Interviewer: The target is an Aeromonas DUF2787 domain-containing protein: MTPSKPLQALFTKIIGSYPDATALTLNFRSPDYSADTGGYRPVEIRLEKRAGSWGMAYVTEFTYLGGELVKDLDFDFNAGLASQLWCGERPLATTMDLYRLWERNFLDYHRMEVYRLKITPE

The starting binder is a nanobody: DVQLVESGGGLVQPGGSLRLSCAASGRTFILDRAGWFRQAPGKEREFIGAIPLSDGSTYYALSEKGRFTISRDNSKNTLYLQMNSLRPEDTAVYYCAAIPNRFNNPDSKAYWGQGTLVTVSS

Computed backbone of the complex, before any changes:
Amino acid sequence: MTPSKPLQALFTKIIGSYPDATALTLNFRSPDYSADTGGYRPVEIRLEKRAGSWGMAYVTEFTYLGGELVKDLDFDFNAGLASQLWCGERPLATTMDLYRLWERNFLDYHRMEVYRLKITPE
Amino acid sequence: DVQLVESGGGLVQPGGSLRLSCAASGRTFILDRAGWFRQAPGKEREFIGAIPLSDGSTYYALSEKGRFTISRDNSKNTLYLQMNSLRPEDTAVYYCAAIPNRFNNPDSKAYWGQGTLVTVSS
Repeated sequence: MTPSKPLQALFTKIIGSYPDATALTLNFRSPDYSADTGGYRPVEIRLEKRAGSWGMAYVTEFTYLGGELVKDLDFDFNAGLASQLWCGERPLATTMDLYRLWERNFLDYHRMEVYRLKITPE
Repeated sequence: DVQLVESGGGLVQPGGSLRLSCAASGRTFILDRAGWFRQAPGKEREFIGAIPLSDGSTYYALSEKGRFTISRDNSKNTLYLQMNSLRPEDTAVYYCAAIPNRFNNPDSKAYWGQGTLVTVSS
């Protein structure tokens, strides 16, 4: 599964800022997101360098379930699995339409500047 | 805003059956998935199963292996839990919950009903 050109451009810019890293965990959070009011769901993306080449390890979007923040949508590129809360796991290859919808929506929100990005290099 | 109200709980003998209802009101068009949970005294809340509110995939937790069935009536905005072959260990407060669609704006929190008590005793 290949990220779209806008998402690739975002990753390339971030990677360039961390020349010594072999993994990057990107945490996108809206400051106003809360259990009481909802808001723009948090997203975590992990990038890993393997054999000199960077790729996505996973994409996770979270939601509140009661007072607890839990994983709602998870694309695990290393395992080849995808899941949604209450829906179990299924092969990643069967979820291409869901991934593309998620990616389009995420990039729109990123373009709207709703997220504060925290980057954790390794 | 969405409100969920459970009903149909009560006292039932072992081996009996009971159908619980969860009526949704308010901005129900924002909902994506709904499901049933239960909490016995002194125990943690337990997931029973869930169903998409838009047509598509269906899924269930397998914890009750054919004794419990989840269904819905979209014309009434109502989710049902049919419970058969009830046992004393099924005694609990039963809750419905719903998760909004991630693509329809920032209302991104789960909604919970108040619960309905089911007591299974001779």

Where do they meet?

Designer: Numbering sequentially along each chain, binder F37, F47, A50 and I99 surround target W86, while CDR3 reaches target R41, E61, L65, D72 and a nearby helix. All structures and outcomes here are computed predictions, untested by experiment.

Interviewer: Binder Y59, in CDR2, rests against target W86 and C87. Does Y59->R damage binding?

Designer: It does; predicted binding suffers, with no reliable placement. Charge probably suits this hydrophobic patch poorly.

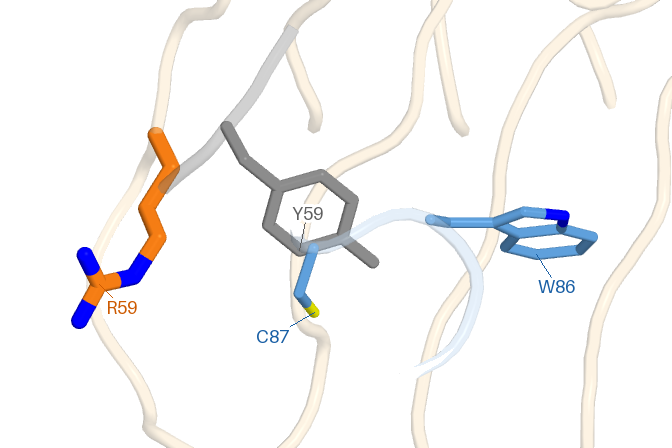
Y59->R overlaid on the earlier pose near target W86 and C87, with the old side chain gray, the new orange and target residues blue. Dashes in these pictures mark polar contacts in a single prediction; the text follows the consensus of the predictions, so the two can differ.

Interviewer: Binder A34, in CDR1, grazes target W86. Could A34->T tighten the hold?

Designer: No, the modelled hold stays similar. Threonine also just brushes that tryptophan, although binder P52 now meets target C87.

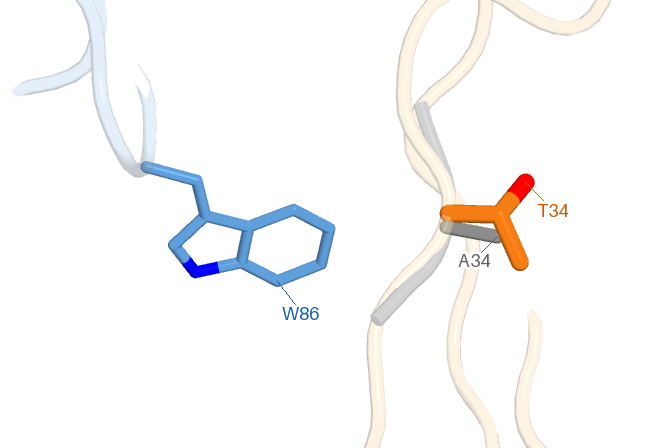
A34->T beside target W86.

Interviewer: Could Y59->I, replacing the tyrosine against target W86 and C87, weaken the interaction?

Designer: Unlikely; it should stay similar. Isoleucine only skims target W86, suggesting the tyrosine's packing is dispensable.

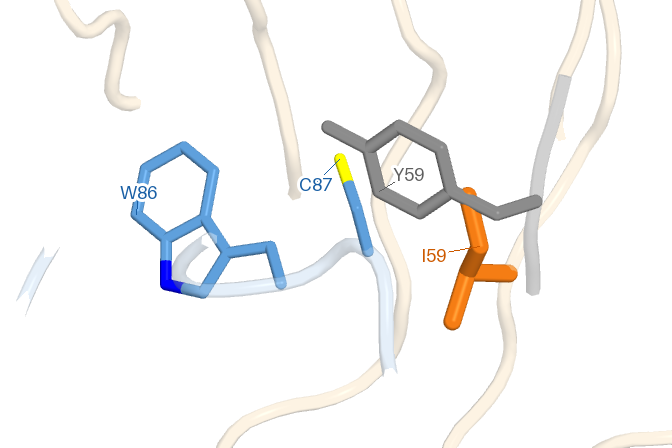
Y59->I beside target W86 and C87.

Interviewer: Binder R33, in CDR1, salt-bridges target D72, hydrogen-bonds to target L85's backbone and touches target W86 and C87. Does R33->M enhance affinity?

Designer: No, predicted affinity is diminished, and the placement is uncertain. Methionine can supply neither polar bond, which probably explains it.

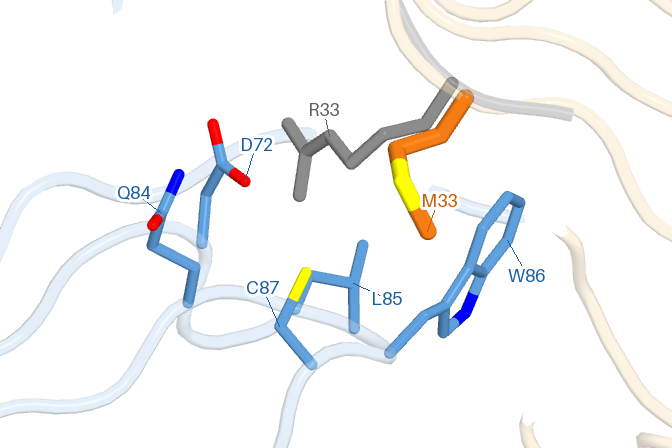
R33->M with target D72, L85 and W86.

Interviewer: R33->F replaces that same arginine, while K109->S replaces a CDR3 lysine bonded to target D36's backbone. Does the pair damage binding?

Designer: It does; computed binding suffers, without a dependable pose. Losing the salt bridge is a plausible cause, though serine may contribute.

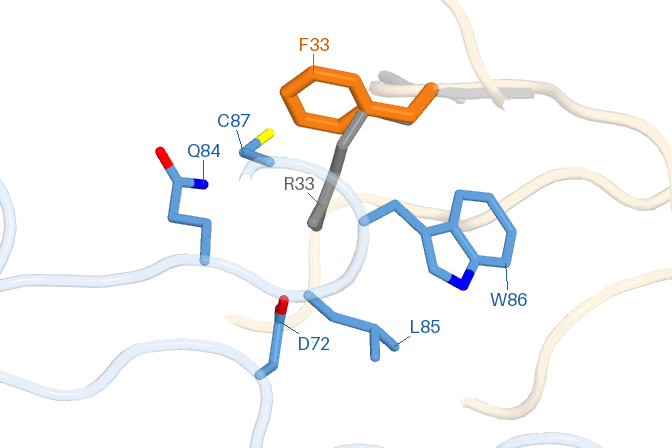
R33->F overlaid on the earlier pose near target D72, L85 and W86.

Interviewer: Binder S108, in CDR3, hydrogen-bonds to target R41. Could S108->H, with Y59->I beside target W86, tighten the hold?

Designer: No, a looser hold is predicted, with no clear docking. Y59->I alone is neutral, so histidine is the likelier culprit, perhaps too bulky for serine's place.

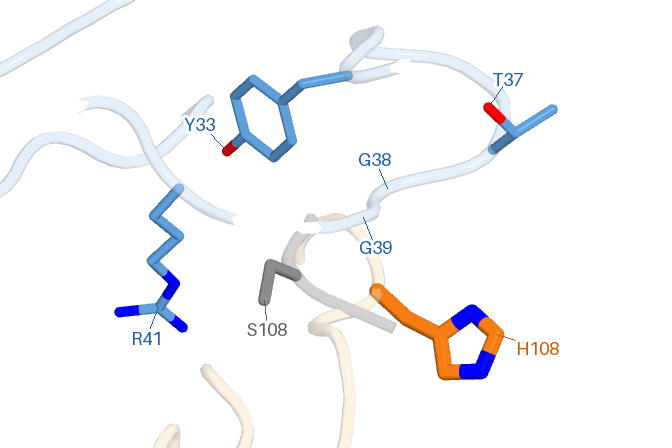
S108->H with target T37, G39 and R41.

Interviewer: Could R33->Y and A34->R, replacing target D72's partner and the alanine grazing target W86, weaken the interaction?

Designer: Yes, they are expected to, and the pose is unresolved. A missing salt bridge or crowding by the new arginine could be responsible. The start remains the baseline.

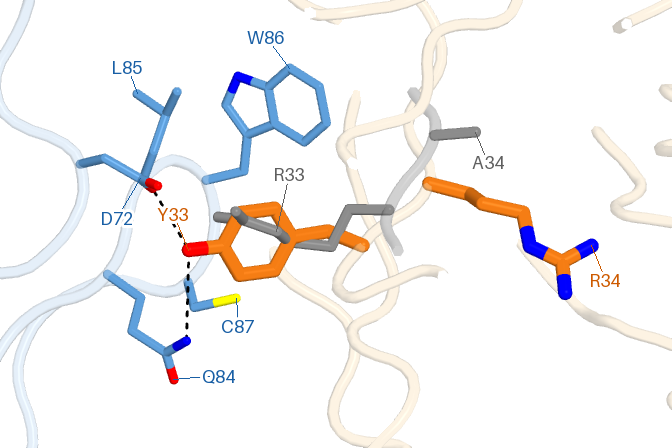
R33->Y and A34->R near target D72 and W86.

Interviewer: In CDR3, binder N105 brushes target Y109, and binder A110 leans on target L65. Do N105->P and A110->D enhance affinity?

Designer: Yes, predicted affinity is greatly enhanced, and this becomes the baseline. Aspartate keeps the leucine contact and adds a hydrogen bond to target G66's backbone. Proline makes no consistent contact here but may stiffen the loop. Either could account for the gain.

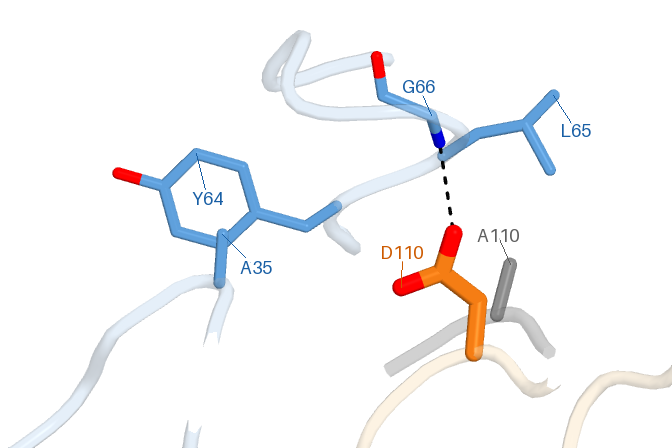
A110->D with target L65 and G66.

Interviewer: Binder Y59 now rests on target C87 alone. Does Y59->L damage binding?

Designer: It doesn't; modelled binding is stable. Leucine makes no lasting contact, again suggesting this position contributes little. Tyrosine stays.

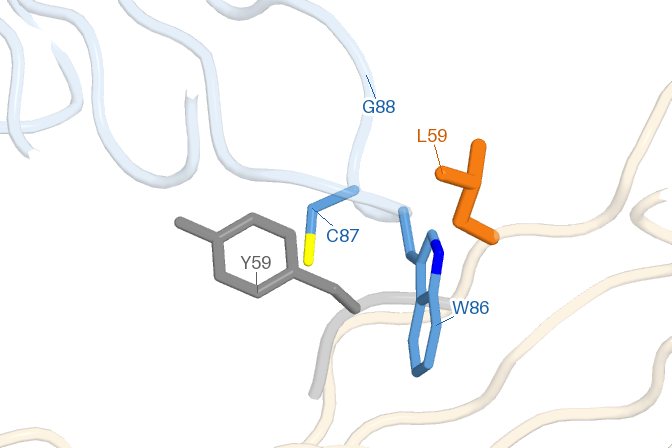
Y59->L near target W86 and C87, with the old binder overlaid on the new pose.

Interviewer: Binder I99, in CDR3, touches target L85 and W86, while binder K109 lies against target D36 and T37. Could I99->V with K109->Y tighten the hold?

Designer: No, the predicted hold is far looser, with no trustworthy placement. Valine may pack less fully, or tyrosine may suit the acidic loop less than lysine does.

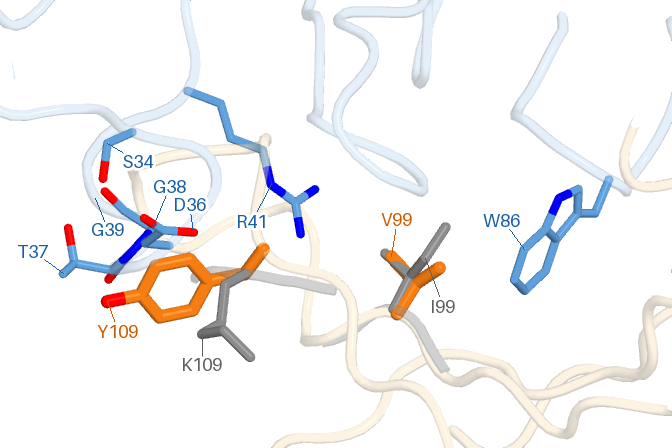
I99->V and K109->Y overlaid on the earlier pose near target D36, T37 and W86.

Interviewer: Could R33->K and I99->N, replacing target D72's partner and the isoleucine against target L85 and W86, weaken the interaction?

Designer: Yes, it should weaken greatly. Lysine keeps the salt bridge but lacks the backbone bond to target L85. Asparagine bonds to target T63, while binder S108 loses its bond to target R41. The lost bonds, or a polar group against target W86, may explain it.

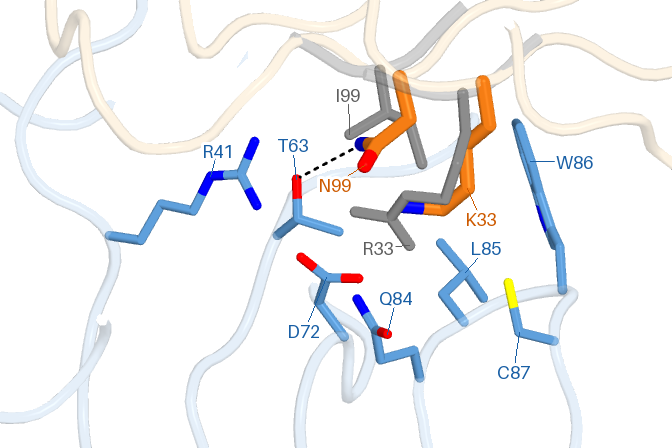
R33->K and I99->N with target T63, D72, L85 and W86.

Interviewer: I99->V trims that same isoleucine, and N101->R replaces a CDR3 residue skimming target R41. Is affinity enhanced over the baseline?

Designer: No, computed affinity is comparable, so neither is kept. Valine still meets target W86, and CDR3 trades a bond to target R41 for bonds to the helix. Valine's tolerance here points toward tyrosine as the problem in the I99->V, K109->Y variant.

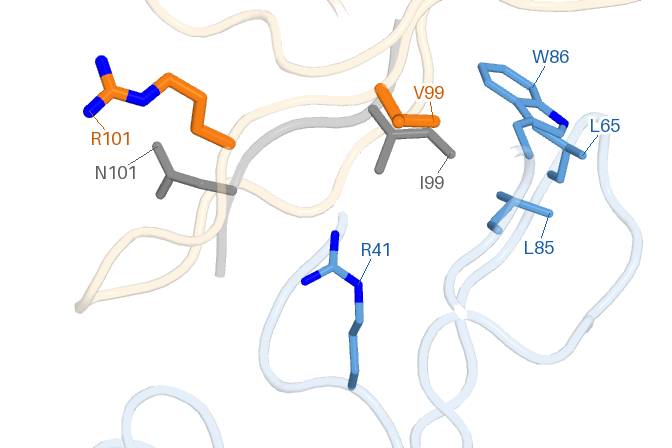
I99->V and N101->R near target R41, L85 and W86.

Interviewer: Binder D110 touches target L65 and bonds to target G66's backbone. Does D110->H damage binding?

Designer: It does; predicted binding suffers badly, and no convincing pose emerges. Histidine probably cannot reproduce the compact carboxylate's bond, which suggests aspartate matters in its own right.

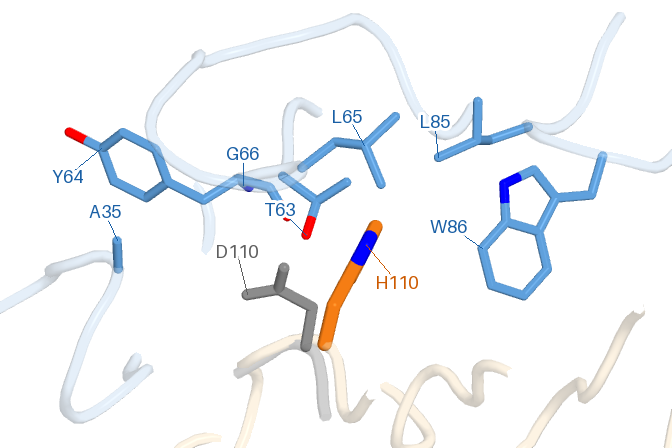
D110->H with target L65 and G66.

Interviewer: In CDR3, binder P100's backbone bonds to target R41, and binder K109 lies against target D36 and T37. Could P100->G with K109->R tighten the hold?

Designer: Yes, a tighter hold is predicted, and both join the baseline. Glycine keeps the backbone bond, and arginine bonds to target D36's backbone. Arginine's reach or glycine's flexibility may help, but their effects aren't separated.

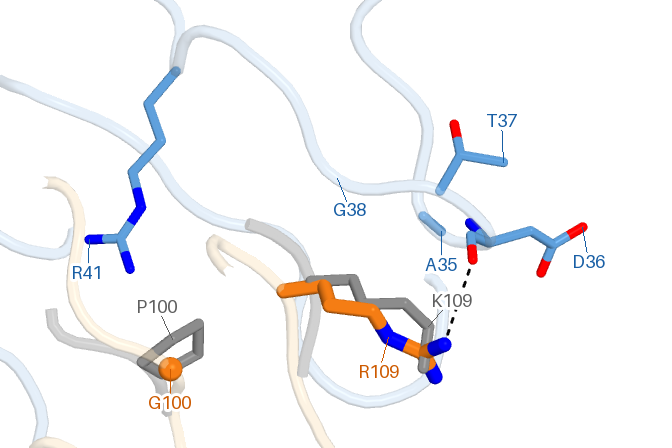
K109->R and P100->G near target D36, T37 and R41.

Interviewer: Binder F103, in CDR3, sits against L101 and N105 on the target's helix. Could F103->H weaken the interaction?

Designer: Yes, it is expected to. Histidine merely grazes target Y109, and binder P105 loses contacts it has by now formed with target G39 and Y40. The helix seems to prefer a nonpolar ring, and phenylalanine stays.

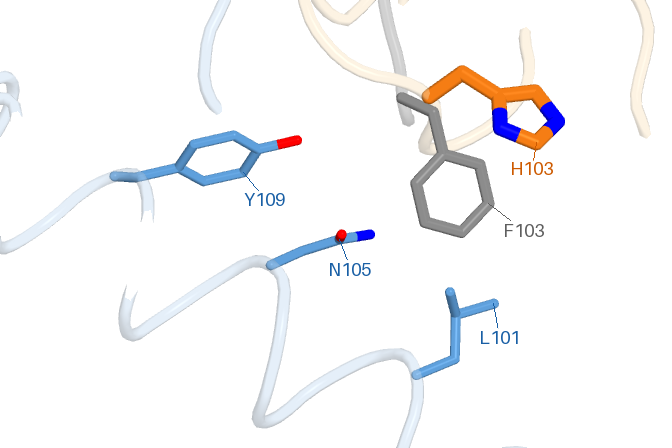
F103->H with target L101, N105 and Y109.

Interviewer: Binder P52, in CDR2, has no persistent target contact. Does P52->L enhance affinity?

Designer: Yes, predicted affinity is enhanced, and the substitution is kept. Leucine has no persistent contact either, so the contacts don't explain the gain.

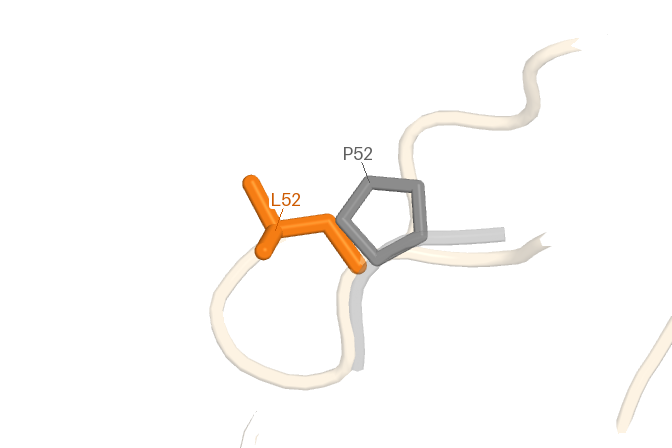
P52->L, with no target residue close enough to draw.

Interviewer: Which variant ranks best overall?

Designer: The one carrying P52->L, P100->G, N105->P, K109->R and A110->D, predicted to bind far better than the start: DVQLVESGGGLVQPGGSLRLSCAASGRTFILDRAGWFRQAPGKEREFIGAILLSDGSTYYALSEKGRFTISRDNSKNTLYLQMNSLRPEDTAVYYCAAIGNRFNPPDSRDYWGQGTLVTVSS

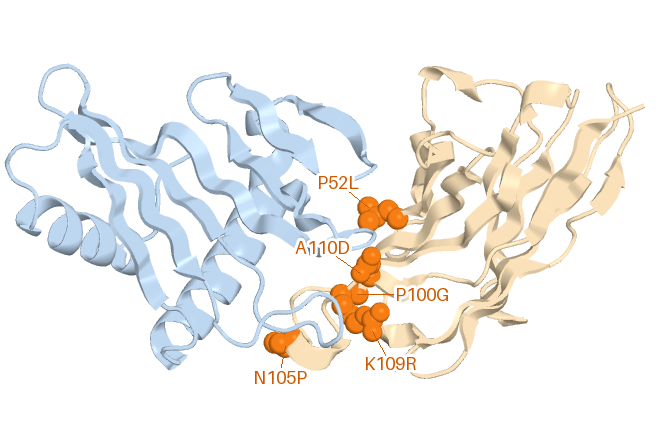
The final complex, target pale blue and binder pale orange, with side chains that differ from the start as orange spheres.

Interviewer: What does this target want from a binder?

Designer: The predictions favor hydrophobic binder residues at 37, 47, 50 and 99 around target W86, and phenylalanine at 103 against the helix. They favor arginine at 33 and 102 for target D72, the latter also pairing with target E61, and at 109 for target D36. Binder S108 and G100's backbone hold target R41, while binder D110 and W112 engage target L65 and G66. The best variant also has proline at 105 and leucine at 52, whose roles are less certain.

Binder position 59 accepts other hydrophobic residues, but the predictions argue against arginine there. They also disfavor replacing binder R33, histidine at 103 or 110 and, less certainly, histidine at 108, tyrosine at 109 or asparagine at 99.